This site asked a binder to handle two kinds of chemistry side by side: a patch of aliphatic side chains on and beside the target's strands, which needed nonpolar cover, and a proline-rich tail ending in a glutamate, which needed polar partners. The target was an RNA-binding S4 domain-containing protein from Alphaproteobacteria, and the binder was an antibody Fv. All structures and binding outcomes described here were computed, and none came from an assay.

Target sequence: MDRQRLDKWLWHARVVKTRTDAAALVAKGRVRINGARQTSPGHAVKAGEVLTITLDSRVRILKITGFAERRGDSAAARAIYVDLQPAPE

Starting Fv: VH: QVQLVQSGAEVKKPGSSVKVSCKASGGTFSDKEVHWVRQAPGQGLEWMGGILPIYGTTDYNQRFKGRVTITADESTSTAYMELSSLRSEDTAVYYCAREPKGNGDLKLLYYWGQGTLVTVSS VL: DIVMTQTPLSLSVTPGQPASISCRSSQSLKNSLGVELLHWYLQKPGQSPQLLIYFALIQQSGVPDRFSGSGSGTDFTLKISRVEAEDVGVYYCMQALQYPYTFGQGTKLEIK

The predicted pose of the binder on its target:
């Protein structure tokens, strides 16, 4: 698997709790891919792309490293990205 | 918020030493690398070295040939840079900078002190 | 040591016009995780350097959207889509792939 829908990937990465929330987040313009805003939830993302995700309380910056076939636990989610966001202090 | 506050400006004679302090507040100290960068008047930025306070491990730019000593005091959250055998070309602003909390493989000079002017003149 | 080469070294720009600054490294800045260890700093007159863009692409919190970074490997670019008076200062790229960390020479941006 070398690509996946942006909304599905965000849901598998546990950025949001539901796939509907993932689609809404993208449609609201809260996600940038390599710095460019993407509003299509079905847009295919690839390994190596960097997502900037603006949530209500924080920003997530994730480099895509893989794709899951299903939504797994937290360990499975962390296995498909590298977190680039400096941690809060 | 994380802040780095440096010691005040100094005027030194050639051949002497200077020790600049960098006090961190608003975050953890011991497990974050602190680095030193200098800038001569009208010139660019030059990395001098860094320390990881919890282990006291240091790395130095070889251009300084052992004239730089970097230390840290965990109890006061303060890093120090000492430059010995001062020459007129060591006249510069000396900055401390700290890496952010996060993945240690992702190196970044994230927080910066205000700078300390060291003037070396006879 | 990794040599960082900035071009141009000086820019004089009319307000509202774009600016572009190039940074080239003597070797790839990509680490084993595929992350570009290339950062951009702005030093405004009389101030400390401030982080502008990190990992080649990511805007620091509070940086206006008119600033963007791009590039990979050995070629990197900082763009300002519309220069404002507050953007004056010296821009530096820096590599953090390996010690010693090294900076480009700086690009001085002035308003025409």
């Amino acid at each position: 698997m070398d690509r996946q829908r942006l909304d599905k990937w965000l849901w598998h990465a546990r950025v949001v709790k539901t796939r509907t929330d993932a689609a809404a987040l993208v449609a609201k313009g809260r996600v940038r891919i390599n710095g460019a805003r993407q509003t299509s939830p079905g847009h295919a993302v690839k390994a190596g792309e960097v997502l900037t995700i603006t949530l209500d309380s924080r920003v997530r910056i994730l480099k895509i490293t893989g794709f899951a076939e299903r939504r797994g636990d937290s360990a499975a989610a962390r296995a498909i990205y590298v977190d680039l966001q400096p941690a809060p202090e | 918020q994380v802040q780095l506050v440096q010691s005040g400006a100094e005027v030194k004679k050639p051949g002497s030493s200077v020790k600049v302090s960098c006090k961190a507040s608003g975050g953890t100290f011991s497990d974050k690398e602190v680095h030193w960068v200098r800038q001569a008047p009208g010139q660019g930025l030059e990395w001098m070295g860094g320390i990881l306070p919890i282990y006291g491990t240091t790395d130095y730019n070889q251009r300084f040939k052992g004239r730089v000593t970097i230390t840290a005091d965990e109890s006061t959250s303060t890093a120090y840079m000492e430059l010995s055998s001062l020459r007129s070309e060591d006249t510069a602003v000396y900055y401390c900078a700290r890496e952010p909390k996060g993945n240690g493989d992702l190196k970044l000079l994230y927080y910066w002190g205000q700078g300390t002017l060291v003037t070396v003149s006879s | 040591d990794i040599v960082m080469t900035q071009t141009p070294l000086s820019l004089s720009v009319t307000p509202g016009q774009p600016a572009s600054i190039s940074c080239r490294s003597s070797q790839s800045l990509k680490n084993s995780l595929g992350v570009e260890l290339l950062h951009w700093y702005l030093q405004k007159p009389g101030q400390s350097p401030q982080l502008l863009i990190y990992f080649a692409l990511i805007q620091q919190s509070g940086v206006p959207d008119r600033f963007s970074g791009s590039g990979s490997g050995t070629d990197f670019t900082l763009k300002i889509s519309r220069v404002e008076a507050e953007d004056v200062g010296v821009y530096y790229c820096m590599q953090a792939l390996q010690y010693p960390y090294t900076f480009g020479q700086g690009t001085k941006l002035e308003i025409k």

Numbering is sequential along each chain and follows no antibody scheme. Binder residues are marked VH or VL, and unmarked residues belong to the target. In the starting model, VL loops covered target V50, I61, V82 and L84, while CDR-H3 followed the tail from L84 to E89. Each round made one change to the parent sequence, meaning the best design up to that point.

## Round 1: VL L57V

After VL L57V, in CDR-L2, the predicted affinity for the target was higher. The leucine had rested against target V50, and the shorter, branched valine touched both V50 and N34. Elsewhere, VL D65 gained a salt bridge with R37, VH L106 reached P86, and VH T28 gained a backbone hydrogen bond to E89. The spread of these gains suggested that the smaller side chain let the Fv settle differently against the target. The change was carried forward.

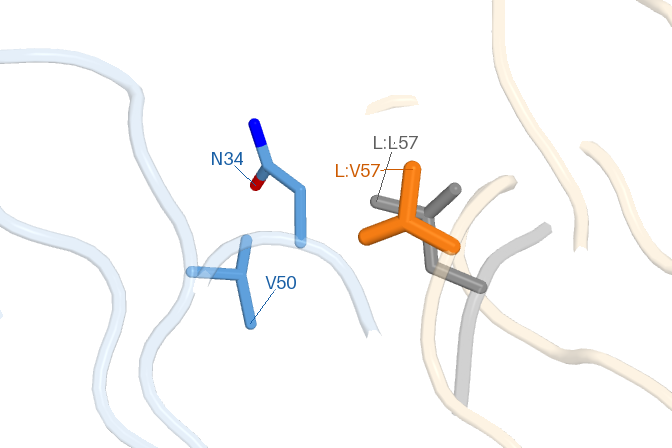
VL L57V beside target N34 and V50, with the old side chain in gray, the new one in orange and target residues in blue. Here and below, any dashes link polar atoms that lie close in one sampled model; the discussion ignores those that don't recur across predictions.

## Round 2: VH Y111D

Once VH Y111D was made in CDR-H3, binding was expected to decrease relative to the parent sequence. The tyrosine had hydrogen-bonded to target E89, whereas the aspartate made no lasting contact. E89 also lost its salt bridge with VH R98, its backbone hydrogen bond with VH T28 and its packing against VH K101. Replacing a hydrogen-bond donor with a carboxylate probably repelled the glutamate from its other partners. The tyrosine was retained.

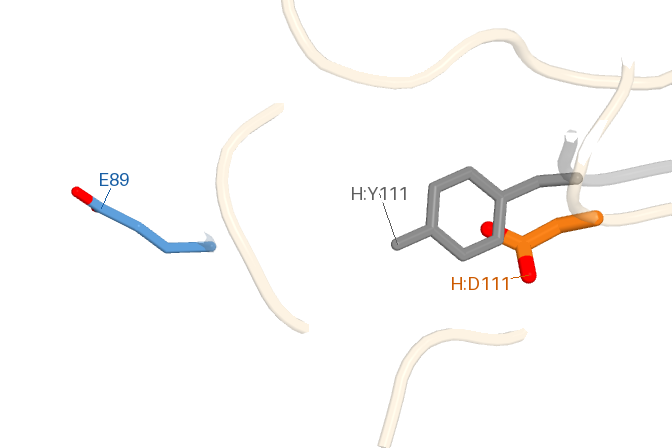
VH Y111D shown with target E89.

## Round 3: VH T28V

Set against the parent sequence, VH T28V in CDR-H1 was predicted to be about equivalent. Threonine and valine both made the backbone hydrogen bond to target E89. The two have a similar branched shape, so the threonine hydroxyl appeared to contribute little. The change was not adopted.

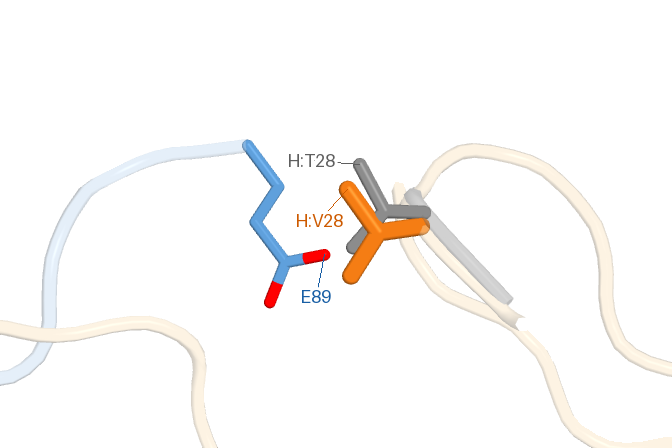
VH T28V shown with target E89.

## Round 4: VH K101M

With VH K101M in CDR-H3, the complex was predicted to form far less readily. The lysine had lain against target A87 and E89, with a hydrogen bond between its main chain and that of A87. The variant could not be placed reliably on the target, so its contacts were unknown. Methionine has much of lysine's length but no charge, which suggested that a positive charge mattered near the acidic end of the tail. The lysine stayed.

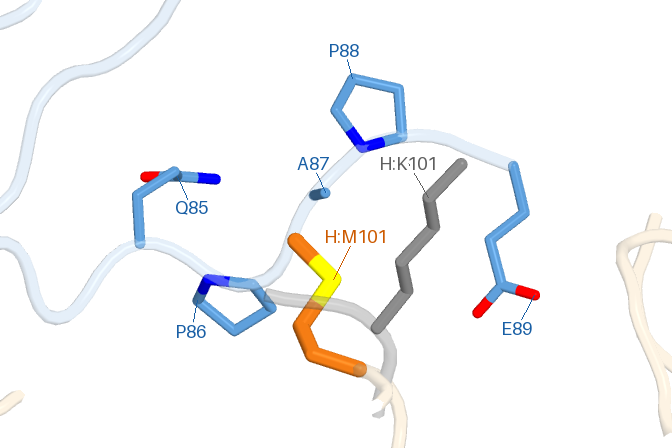
VH K101M laid onto the parent sequence's pose, with target Q85, P86, A87, P88 and E89.

## Round 5: VL I58Q

According to the structural model, VL I58Q in CDR-L2 greatly decreased binding. The isoleucine had nestled among target V50, I61 and L84, spanning the strands and the start of the tail. No dependable pose emerged with glutamine. A likely reason was that its amide would have to shed water among aliphatic side chains that offered no hydrogen bonds in return. The change was dropped.

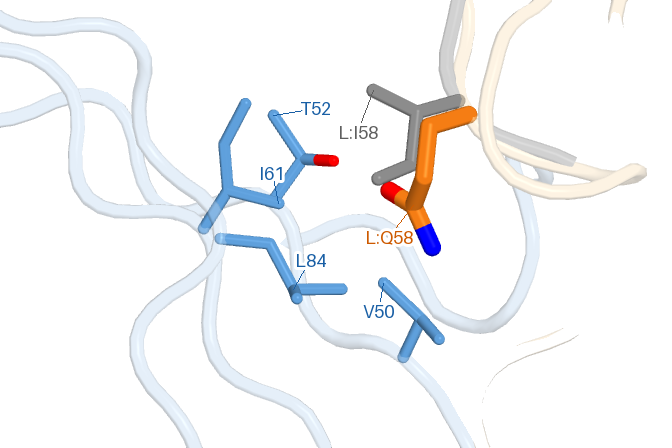
VL I58Q superimposed on the parent sequence's pose, with target V50, T52, I61 and L84.

## Round 6: VH L106V

The modelled interface after VH L106V, in CDR-H3, was much less stable. The leucine had touched target L84 and P86, and the valine variant had no trustworthy bound arrangement. Valine is also nonpolar, but it is shorter and branches nearer the backbone, so it may have lacked the reach to cover these residues. The parent sequence was kept.

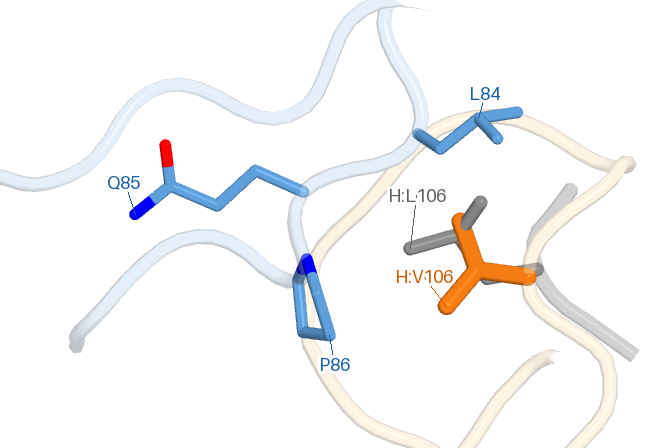
VH L106V shown with target L84, Q85 and P86.

## Round 7: VH N103D

After VH N103D, in CDR-H3, the computed affinity was lower. The asparagine had only grazed target D83 and Q85. Aspartate kept nearly the same shape but put a negative charge close to D83, making repulsion the likely cause. The backbone hydrogen bond between VH T28 and E89 also disappeared. The asparagine was retained.

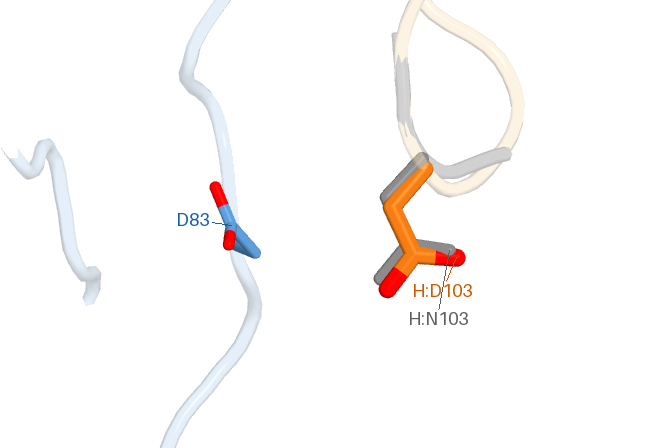
VH N103D shown with target D83.

## Round 8: VH L106H

Once VH L106H was introduced, binding was expected to fall far below that of the parent sequence. The model gave no reliable placement, so nothing could be said about what replaced the leucine's contacts with target L84 and P86. Histidine has more reach than valine but is flat and polar. Together, the two variants suggested that this position needed both the length and the aliphatic surface of leucine, which stayed in place.

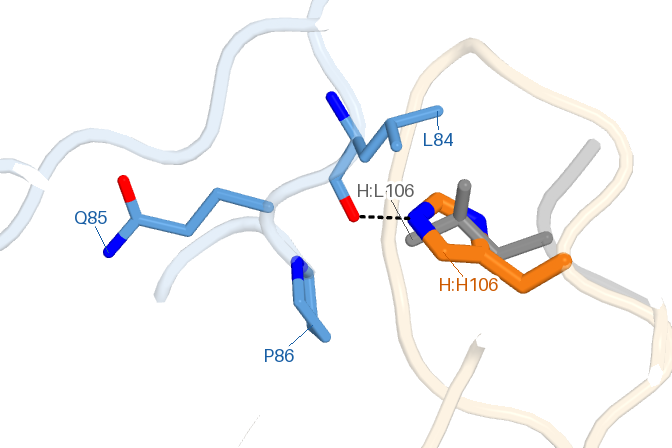
VH L106H shown with target L84, Q85 and P86.

## Round 9: VL L33K

Compared with the parent sequence, VL L33K in CDR-L1 was predicted to bind better. Lysine leaned on target V82 as leucine had, presumably through the hydrocarbon part of its side chain. No new salt bridge appeared, and VH T28 lost its backbone hydrogen bond to E89, so the contacts did not explain the gain. This variant became the parent sequence.

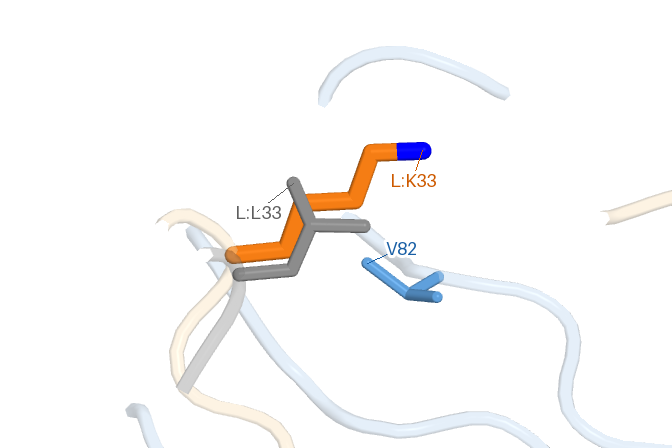
VL L33K shown with target V82.

## Round 10: VH G104S

With VH G104S in CDR-H3, the complex was predicted to form more readily. The glycine had made no persistent contact, while the serine hydrogen-bonded to the backbone of target D83. Neighbouring VH N103 now packed against D83, and VH T28 regained its backbone hydrogen bond to E89. A small, neutral polar residue may have helped fasten the loop where the target's strand gave way to the tail. The change was carried forward.

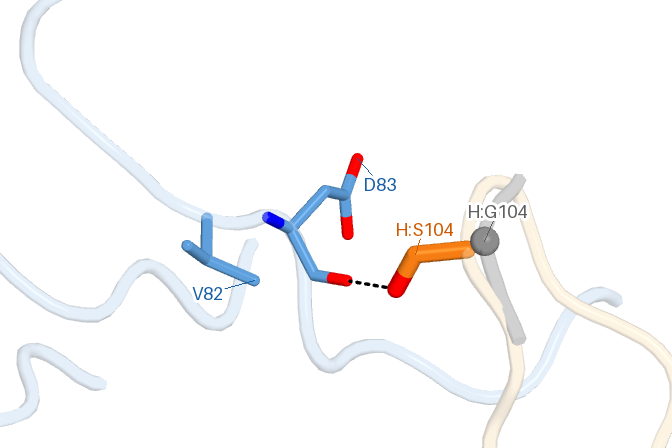
VH G104S shown with target V82 and D83.

## Round 11: VH P100K

According to the model, VH P100K in CDR-H3 sharply decreased binding. Lysine still touched target P86, as proline had, and E89 gained a salt bridge with VH K32 and packing from VH Y111. However, E89 lost its packing against VH K101 and its backbone hydrogen bond with VH T28, and VH N103 lost a hydrogen bond to D83. Proline restricts the backbone, and it probably held the loop in a shape that served its neighbours. It was retained.

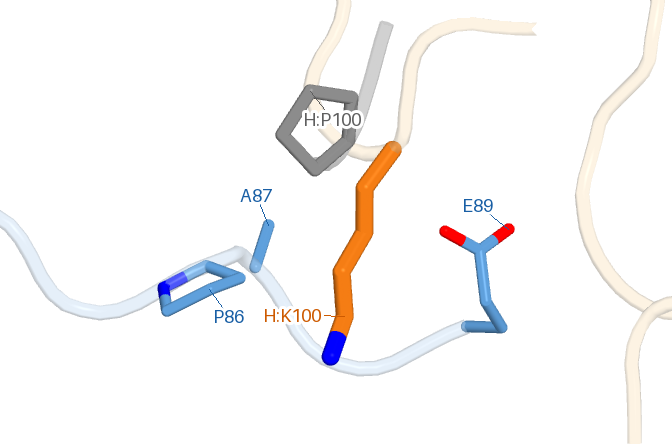
VH P100K shown with target P86, A87 and E89.

## Round 12: VH K101F

The interface after VH K101F was predicted to be much less stable. Phenylalanine lay against target L84, Q85 and P86, giving up the lysine's contacts with A87 and E89, including the main-chain hydrogen bond to A87. The salt bridge from VH R98 to E89 was lost too, as was the hold of VH N103 on D83. The uncharged ring seemed to favor an earlier stretch of the tail at the expense of its acidic end. The change was dropped.

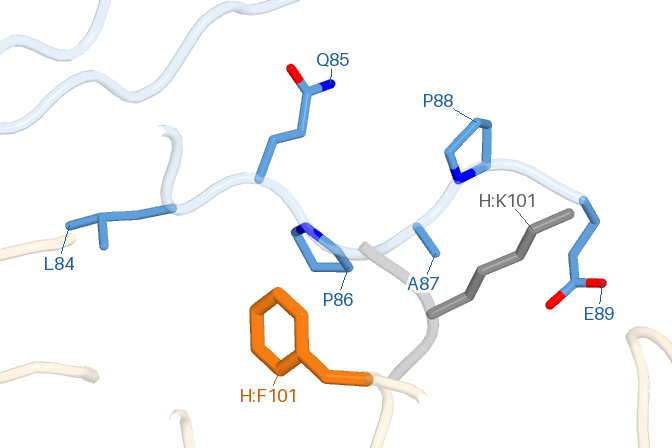
VH K101F shown with the target tail from L84 to E89.

## Round 13: VH K101M

After VH K101M, this time in a parent sequence carrying VL K33 and VH S104, the predicted affinity was far lower. Methionine touched target P86 in place of A87 and E89, and the main-chain bond to A87 was gone. VH T28 lost its bond to E89, and VH N103 lost its contacts with D83. The shift resembled that of phenylalanine and supported the inference that lysine's charge helped align the loop with the tail. The lysine again stayed.

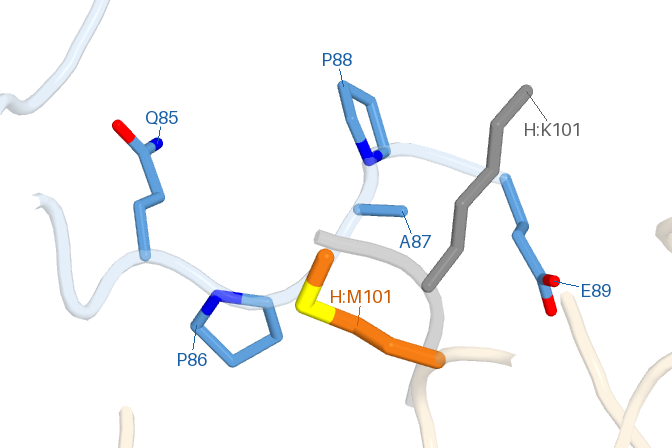
VH K101M shown with the target tail from Q85 to E89.

## Round 14: VL A56V

Once VL A56V was made in CDR-L2, binding was expected to increase relative to the parent sequence. Neither alanine nor valine contacted the target consistently. Elsewhere, VL V35 gained packing with V82, and VH Y111 with E89. VH N103 traded its earlier contacts with D83 for a hydrogen bond to that residue's backbone, while VH S104 lost its own. The benefit was probably indirect, perhaps through firmer packing within VL, though the contacts did not establish a cause. The change was kept.

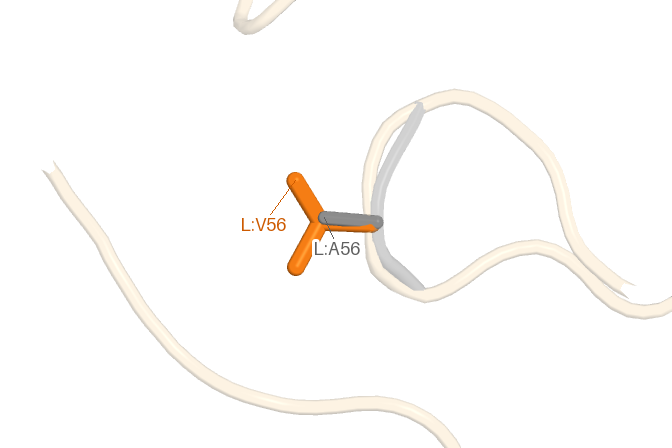
VL A56V, with no target residue near enough to be drawn.

## Round 15: VH R98K

Set against the parent sequence, VH R98K in CDR-H3 was predicted to bind worse. Both residues formed a salt bridge with target E89. VH T28 gained a hydrogen bond to E89, and VH N103 exchanged its bond to the D83 backbone for packing and a different hydrogen bond with D83. These shifts did not clearly explain the loss, although arginine's broad guanidinium group may have held the carboxylate in a better geometry. The arginine was retained.

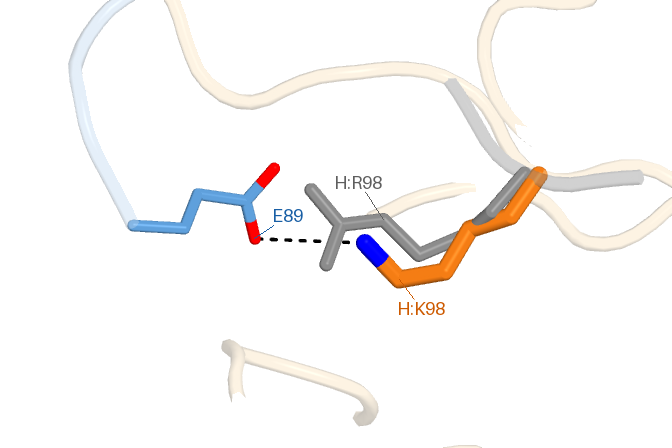
VH R98K shown with target E89.

## The resulting design

The best design overall came from round 14 and combined VL L57V, VL L33K, VH G104S and VL A56V. It was predicted to bind far better than the starting Fv, and its interface was modelled with confidence.

Final Fv: VH: QVQLVQSGAEVKKPGSSVKVSCKASGGTFSDKEVHWVRQAPGQGLEWMGGILPIYGTTDYNQRFKGRVTITADESTSTAYMELSSLRSEDTAVYYCAREPKGNSDLKLLYYWGQGTLVTVSS VL: DIVMTQTPLSLSVTPGQPASISCRSSQSLKNSKGVELLHWYLQKPGQSPQLLIYFVVIQQSGVPDRFSGSGSGTDFTLKISRVEAEDVGVYYCMQALQYPYTFGQGTKLEIK

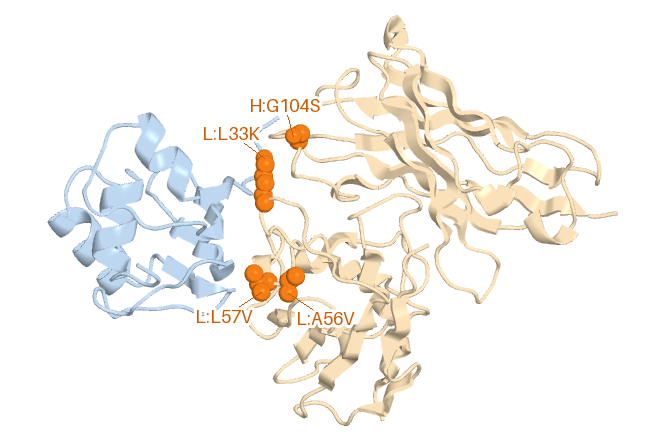
The whole final complex, with the target in pale blue, the binder in pale orange and the side chains that differ from the start as orange spheres.

## What the predictions favored

On the nonpolar patch, the predictions favored well-fitted aliphatic side chains: isoleucine at VL 58 against V50, I61 and L84, leucine at VH 106 against L84, and the smaller valine at VL 57. Valine at VL 56 and lysine at VL 33 were also preferred, for less clear reasons.

Along the tail, they favored proline at VH 100 against P86, lysine at VH 101 paired with the A87 backbone, and arginine at VH 98 and tyrosine at VH 111 around E89. Near D83, they favored neutral polar residues, with asparagine at VH 103 and serine at VH 104. They weighed against acidic residues near D83 or E89, polar replacements at VL 58 or VH 106, a shorter side chain at VH 106, and giving up either the rigidity of VH P100 or the charge of VH K101.